Student: The target is an ester cyclase from Chloroflexota: MSVEQNKTIVRRYLEEAVSKGSMSAIETYVSRDIVFTSPYTPQPINGIEGFKQMIGMLHTAFPDLKIHEEDALCEGNTVATRWFATGTHQGDFMGHKPSGRHFKISGQSIYRIKDGKIVEGWVNDDSLGMLQQLGIIPMSS

The starting nanobody, numbered sequentially, is: EVQLVESGGGLVQAGESLRLSCAASGSISDFFLQGWYRQPPGKQREGVAAINWQHRELYAESVKGRFAISKANAKNTVYLQMNSLRPEDTAVYYCKVQTLFGAYWGQGTQVTVSS

This is the structural model for those sequences.
């Protein structure tokens, strides 16, 4: 796979699988054996079914969730991306009733691509800042 | 289901210290965020301190510099070190665990600070 093809896979994944919450896009761009690490789950998510559950939970809470890709770099089969995410708290999130509040947080991800699919993903973002913006955490650093 | 048991509360004089402990069922490395809340007499429950699984620490403004949160994953325990206690710190202190799926609370432990 070319550098440009790998970056396109990640861009499509962010647009269709994550921002739109399309289950068919997840099947297209995500490996059945995905290992996915994020600040919201201390243990990795293993397998595409757990990944789909996470996306579904995010879209229940934030129907307008959108990932805004800022930069992408690629070397071999590894893509690094810088982005920000926005959404409105309109459904249950982590056991908290919808607040109607908006969030905007920055994040970065690294993805490994194999056979046109994401097989590993590492996300870091401002998860605590998100919870503060939503009013779930009243404390600060 | 997560169960939390607080301990270490008591009666102390202003200026003294106490250390609260919260023992959790299950590994505390599996939790997104752990924290301490308190309910002063006749008031609503308020946040005190929190620590996430990446060891980021958060504090209420009223306790910054006096209280310190920490955790020992091997003991499944979260601690709140409370120094320079004031009468306004008198409250029932509750441990909280936040997971991706919900929040869990302990039973509370009384802290009373006399002048």
């Amino acid at each position: 796979m070319s550098v440009e093809q790998n970056k396109t896979i990640v861009r499509r994944y962010l647009e269709e699988a994550v921002s739109k919450g399309s289950m068919s896009a997840i099947e297209t761009y995500v490996s059945r054996d995905i290992v996915f690490t994020s600040p919201y789950t201390p243990q990795p998510i293993n397998g595409i079914e757990g990944f789909k559950q996470m996306i579904g939970m995010l879209h229940t809470a934030f129907p307008d969730l959108k990932i805004h890709e800022e930069d992408a770099l690629c070397e071999g089969n590894t893509v690094a991306t810088r982005w920000f995410a926005t959404g409105t708290h309109q459904g249950d999130f982590m056991g908290h009733k919808p607040s109607g509040r908006h969030f905007k947080i920055s994040g970065q991800s690294i993805y490994r691509i194999k056979d046109g699919k994401i097989v590993e993903g590492w996300v870091n973002d401002d998860s605590l800042g998100m919870l503060q913006q939503l009013g779930i955490i009243p404390m600060s650093s | 289901e997560v169960q939390l048991v607080e301990s270490g509360g008591g009666l102390v004089q202003a200026g003294e210290s106490l250390r609260l402990s919260c023992a959790a069922s299950g590994s505390i490395s599996d939790f997104f965020l752990q924290g301490w809340y308190r309910q002063p007499p006749g008031k609503q429950r308020e946040g005190v301190a929190a620590i996430n699984w990446q060891h980021r620490e958060l504090y209420a403004e009223s306790v910054k510099g006096r209280f310190a949160i920490s955790k020992a994953n091997a003991k499944n325990t979260v601690y709140l070190q409370m120094n320079s206690l004031r009468p306004e710190d008198t409250a029932v202190y509750y441990c909280k665990v936040q997971t991706l799926f919900g929040a869990y609370w302990g039973q509370g432990t009384q802290v009373t600070v006399s002048s």

Tutor: Every structure and change in binding here comes from prediction, not measurement.

Student: What do the binder edits Tyr59Phe and Leu100Phe do to predicted affinity?

Tutor: They raise it, and this design becomes the reference. In CDR3, Leu100 packs against target Met57 and Met94; Phe100 also reaches Tyr40, Thr41, Met54, Leu58 and Phe93. Binder Lys96 gains a hydrogen bond to target His96, while position 59 in CDR2 keeps its backbone bond to target Ser140. The larger ring plausibly fills a hydrophobic pocket, though neither edit is tested alone.

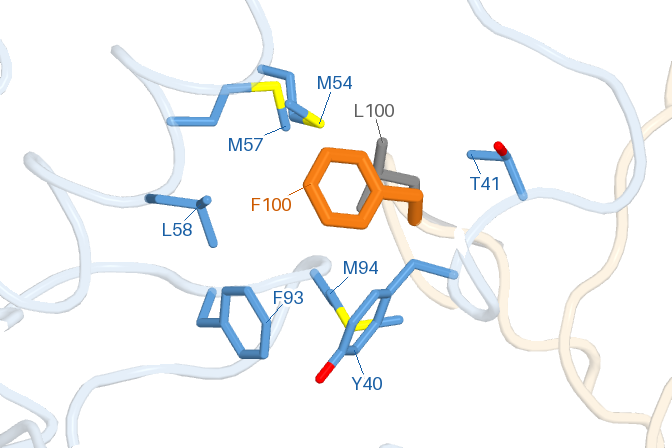
Leu100Phe, old side chain gray and new orange, with target residues including Tyr40, Met57 and Met94 in blue. These views use one predicted model apiece and draw its polar contacts as dashes; a bond that most other predictions lack is treated as absent in the text.

Student: How would you classify the predicted effect of Leu58Val on binding?

Tutor: Greatly decreased. The binder's Leu58, in CDR2, rests against the target's tail, Met139 through Ser141. The shorter valine only grazes that region, suggesting that reach matters in this reference.

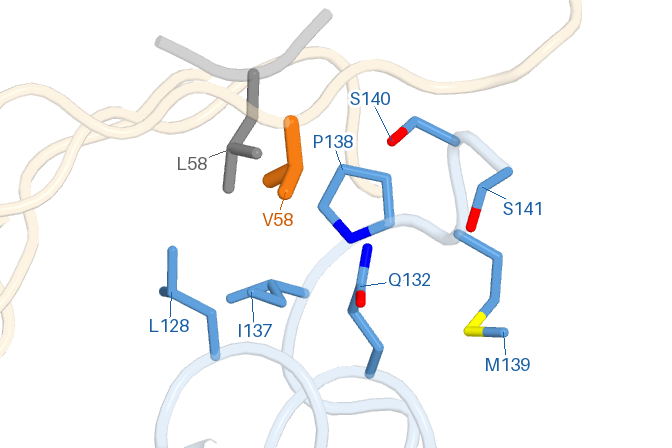
Leu58Val with target Met139, Ser140 and Ser141.

Student: True or false: Asp30Asn, Glu57Ala and Phe59Tyr strengthen predicted binding.

Tutor: False; it weakens. Binder positions 30 and 57 remain peripheral, near target Pro42 and Ser141 respectively, and Tyr59 keeps the backbone bond. Two negative charges disappear, but the contacts don't explain the decline.

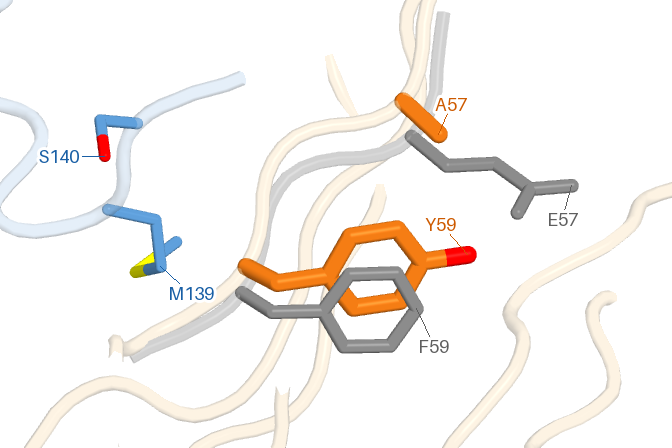
Phe59Tyr and Glu57Ala with target Met139 and Ser140.

Student: Does the Asp30Arg, Phe59Val variant show enhanced predicted affinity over the reference?

Tutor: No, sharply diminished. Binder Val59 loses the backbone bond to target Ser140, and framework Lys64 loses its bond to target Ser141. Binder Phe32 also leaves target Leu128. An aromatic ring at 59 may help align the backbone, although the charge reversal at 30, still only skimming target Pro42, could contribute.

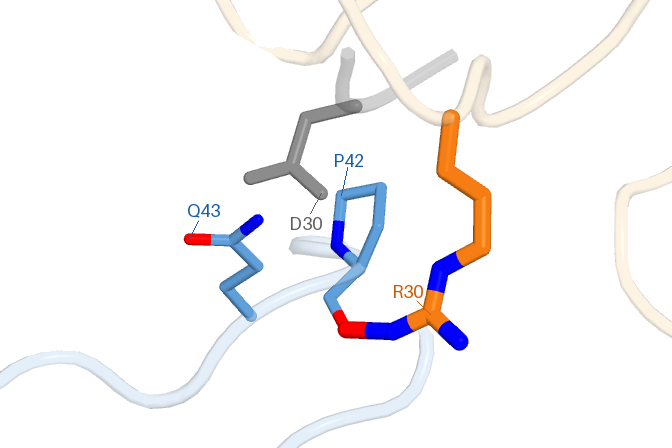
Asp30Arg near target Pro42 and Gln43, with the old binder laid onto the new pose.

Student: Is the Trp53Arg variant predicted to be a poorer binder?

Tutor: Yes, much poorer. In CDR2, Trp53 packs against target Pro39 and Pro42 and hydrogen-bonds to the Pro39 backbone. Arginine keeps that bond and adds one to target Thr41, but stops packing on Pro39. Contacts with target Leu128 and Met54 drop away elsewhere. A broad ring seems to suit these prolines better than a flexible, charged chain.

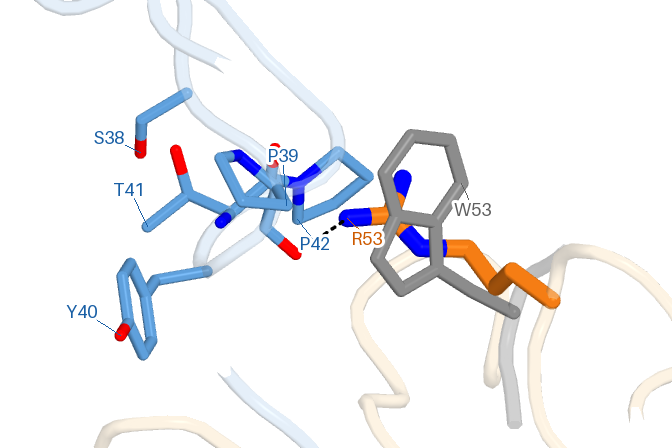
Trp53Arg with target Pro39, Thr41 and Pro42.

Student: With Arg56Thr, Lys96Arg and Gly102Asp, does the modelled binder hold on more tightly?

Tutor: Seemingly not; its grip loosens. Binder Thr56 still meets target Leu128, Arg96 still bonds to target His96, and Asp102, like the glycine, just brushes target Met94 and Gly95. Binder Trp53 even gains contact with target Thr41, so the contacts leave the loss unexplained.

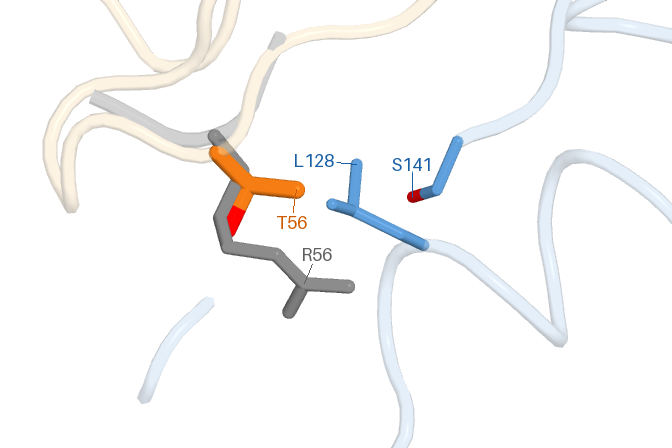
Arg56Thr with target Leu128 and Ser141.

Student: What do Leu33Asn and Phe59Met do to predicted affinity?

Tutor: They lower it drastically, leaving no reliable binding pose. In the reference, CDR1's Leu33 lies against target Ile137, a hydrophobic partner that polar asparagine would suit poorly. Losing the ring at 59 may matter too; the two effects can't be separated.

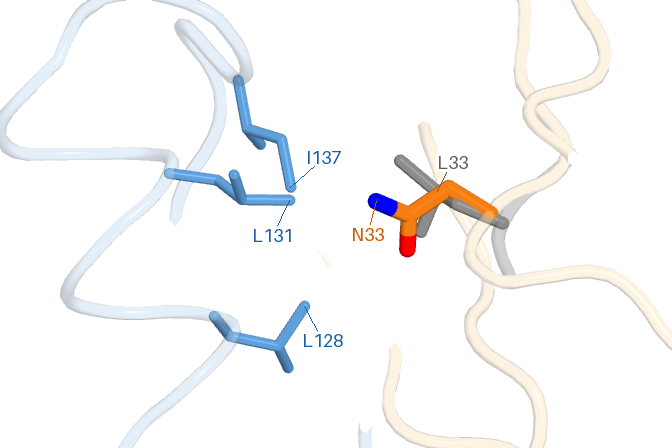
Leu33Asn laid onto the earlier design's pose, with target Leu128, Leu131 and Ile137.

Student: Is predicted binding increased, decreased or unchanged by Phe32Glu?

Tutor: Decreased, by a lot. CDR1's Phe32 nestles among target Pro39, Tyr40, Met94, Ser127, Leu128 and Leu131. Glutamate makes only glancing contact, and other interactions go, including binder Lys96's bond to target His96. This largely nonpolar site probably offers little to offset burying a charge.

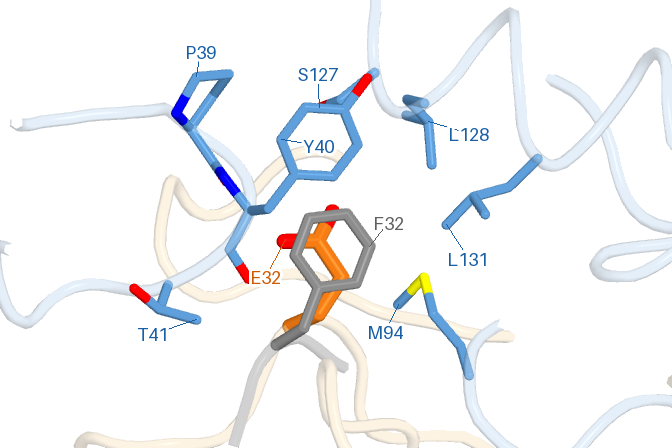
Phe32Glu with target Pro39, Tyr40, Leu128 and Leu131.

Student: True or false: Phe32Leu, Trp53Arg and Leu58Val together improve predicted binding.

Tutor: False; it gets weaker. Binder Leu32 retains only target Tyr40 and Met94, Arg53 loses the bond to target Pro39, and Val58 keeps target Met139 and Ser140 but not Ser141. Lost aromatic packing is a plausible cause. Yet the drop is smaller than with either Trp53Arg or Leu58Val alone, so the effects don't simply add.

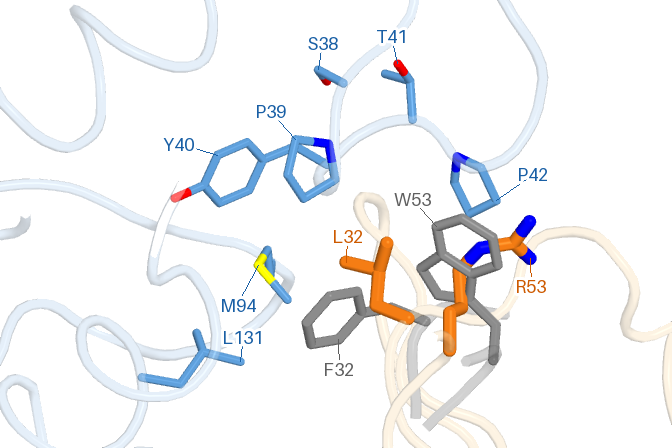
Phe32Leu and Trp53Arg with target Pro39, Tyr40, Pro42 and Met94.

Student: Does Leu33Trp enhance predicted affinity over the reference?

Tutor: Yes, and it becomes the new reference. Tryptophan keeps target Ile137 and also reaches Leu128, which binder Phe32 and Asn52 relinquish. Binder Ala103 gains a backbone bond to target Met94, while Gln98 stops packing there. The larger ring likely helps by spanning two hydrophobic side chains.

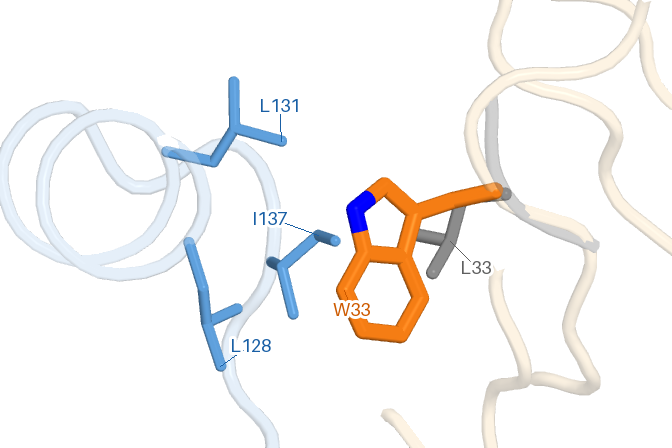
Leu33Trp with target Leu128, Leu131 and Ile137.

Student: Is the Phe31Tyr variant expected to bind more poorly?

Tutor: No, about equally, so the reference stays. Either ring at this CDR1 position hardly reaches target Pro42, and the added hydroxyl finds no partner on the target.

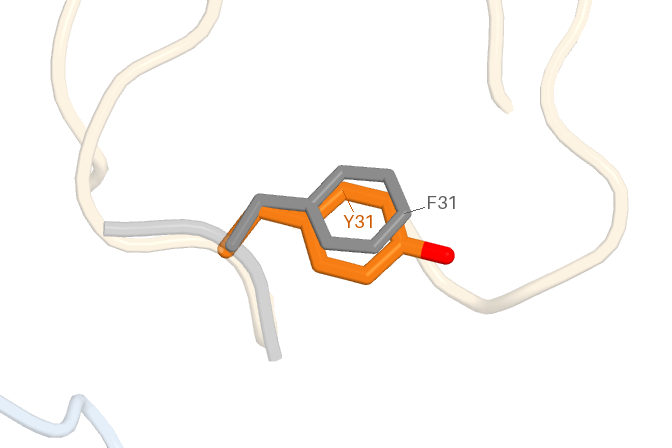
Phe31Tyr, with no target residue close enough to draw.

Student: Do Ser29Leu, Phe59Tyr and Thr99Ile tighten the predicted hold?

Tutor: Seemingly not; it loosens greatly, and no dependable pose emerges. In the reference, binder Ser29 and Thr99 only skirt target Pro42 and Met94, respectively. Tyr59 has kept its backbone bond before, so the bulkier hydrophobic residues might be disturbing CDR1 and CDR3, but the contacts can't establish that.

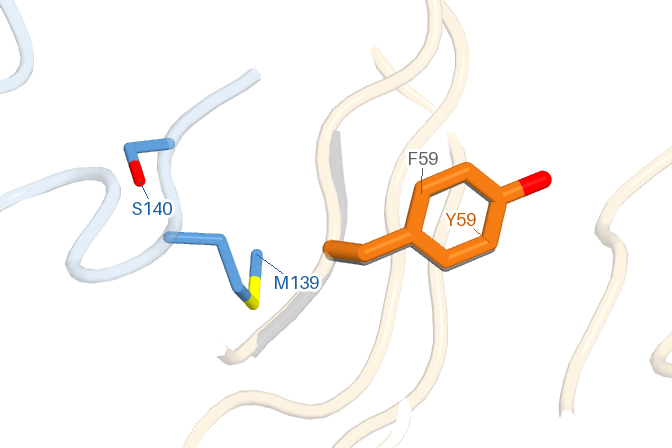
Phe59Tyr laid onto the earlier design's pose, with target Met139 and Ser140.

Student: What do Phe59Tyr, Phe101His and Gly102His do to predicted affinity?

Tutor: They lower it. Binder His101 keeps phenylalanine's contact with target Met57 and adds a backbone bond to Gly95. Tyr59 keeps its bond and His102 stays marginal, but binder Phe100 loses target Leu58. Poorer seating of that ring may outweigh the new bond, though no single edit can be blamed.

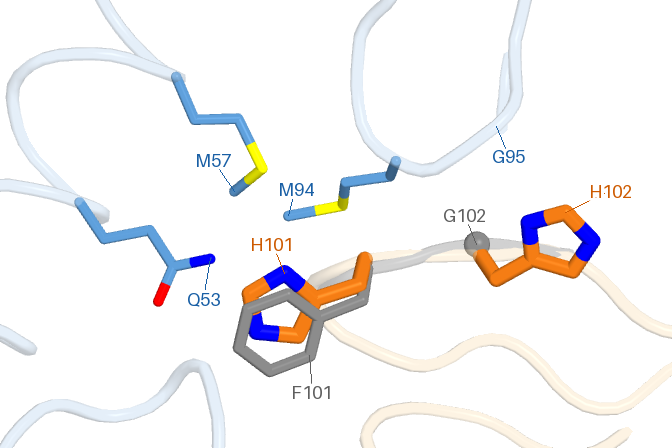
Phe101His and Gly102His with target Met57, Met94 and Gly95.

Student: How would you classify the predicted effect of Gly102Ile?

Tutor: Strongly decreased. Isoleucine adds no real packing, merely brushing target Met94, and binder Phe100 loses target Thr41. Every variant replacing this glycine has fared worse, so CDR3 may need its small size or backbone freedom.

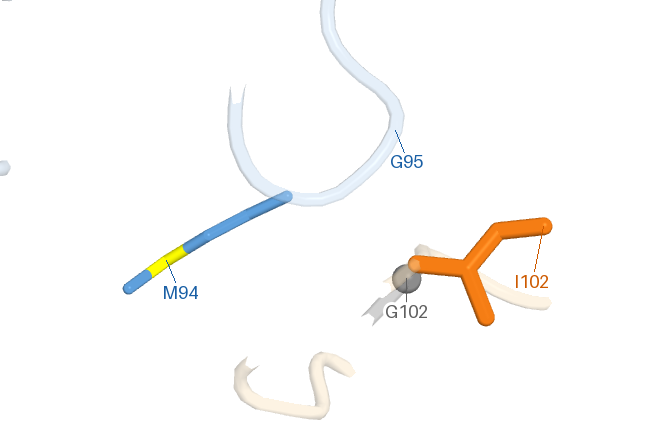
Gly102Ile with target Met94 and Gly95.

Student: True or false: Ser29Arg, Phe32Leu and Phe100Leu strengthen predicted binding.

Tutor: False; it becomes far weaker. Binder Leu100 keeps only target Met57. Leu32 gives up target Pro39, Ser127 and Leu131 while picking up Pro42, and Arg29 makes no lasting contact. Binder Gln98 regains packing on target Met94, but Ala103's bond there disappears. Shrinking both aromatic anchors is the likeliest cause.

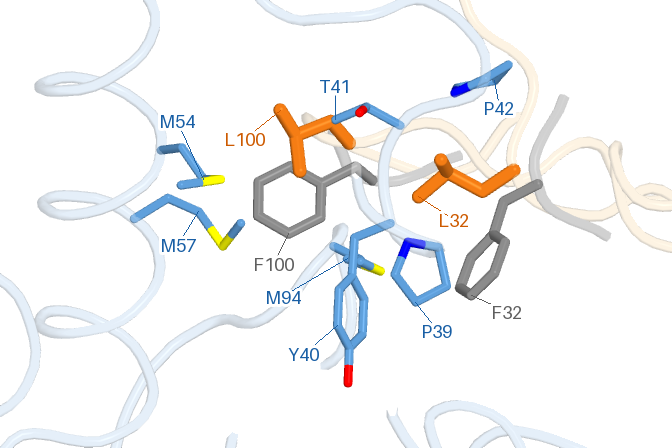
Phe100Leu and Phe32Leu with target Tyr40, Met54, Met57 and Met94.

Student: Does the Gln34Val, Leu58Val, Phe101Tyr variant show enhanced predicted affinity?

Tutor: Yes, and all three edits carry forward into a new reference. Binder Val58 packs against target Leu128, Met139 and Ser140; it gives up Ser141, but binder Glu57's backbone now bonds to that residue. Tyr101 keeps target Met57, and position 34 has no consistent target contact either way. No edit can be credited individually, but Leu58Val, so costly alone, is accommodated here, perhaps because of Trp33 or the accompanying edits.

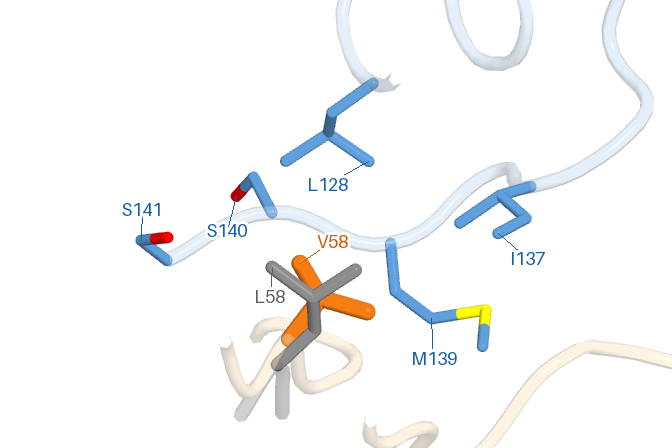
Leu58Val with target Leu128, Met139, Ser140 and Ser141.

Student: Is the Ala103Ser variant predicted to be a poorer binder?

Tutor: No, an equivalent one, and the reference stays. In this reference, CDR3's Ala103 only grazes target Met94 through His96. Serine makes a backbone bond to Met94, without evident benefit.

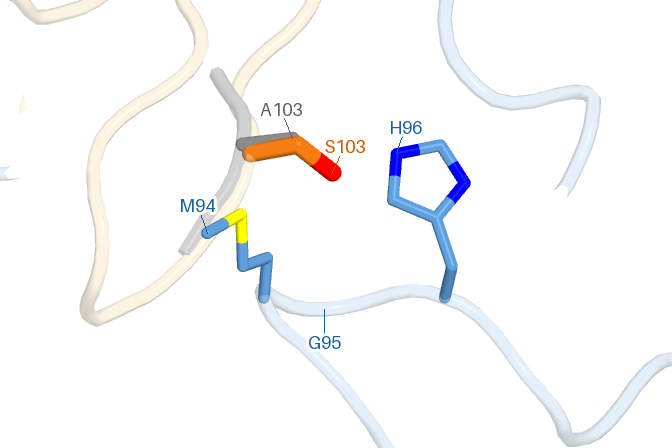
Ala103Ser with target Met94, Gly95 and His96.

Student: Which design is best overall?

Tutor: The one carrying Leu33Trp, Gln34Val, Leu58Val, Tyr59Phe, Leu100Phe and Phe101Tyr. It is predicted to bind far better than the start, with a confidently modelled interface: EVQLVESGGGLVQAGESLRLSCAASGSISDFFWVGWYRQPPGKQREGVAAINWQHREVFAESVKGRFAISKANAKNTVYLQMNSLRPEDTAVYYCKVQTFYGAYWGQGTQVTVSS

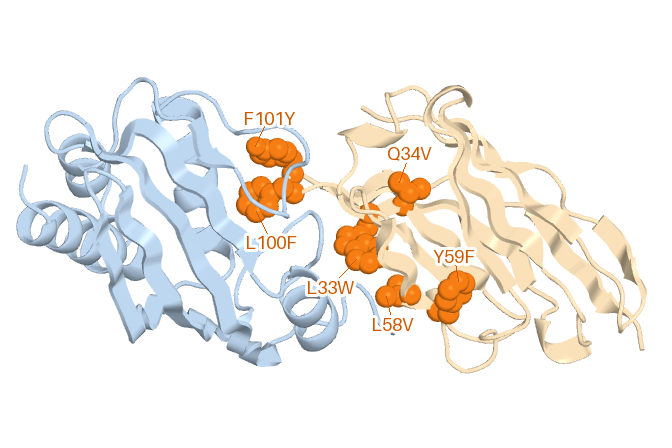
The final complex, target pale blue and binder pale orange, with side chains that differ from the start as orange spheres.

Student: What does this target want from a binder?

Tutor: The predictions favor large aromatic side chains on its nonpolar patches: binder Phe100 among target Tyr40, Met54, Met57, Leu58 and Met94; Phe32 against target Pro39, Tyr40 and Leu131; Trp33 across target Leu128 and Ile137; and Trp53 on target Pro39 and Pro42. Binder position 101 meets target Met57 with phenylalanine or tyrosine.

Hydrogen bonds surround that core, from binder Lys96 and Gln98 to target His96, and from binder Glu57, Phe59 and Lys64 to the target's tail. Phenylalanine is the favored choice at 59, while leucine or valine at 58 depends on context.

The predictions argue against charge at binder positions 32 and 53, shrinking the aromatic anchors, replacing Gly102, or trading packing for an extra hydrogen bond.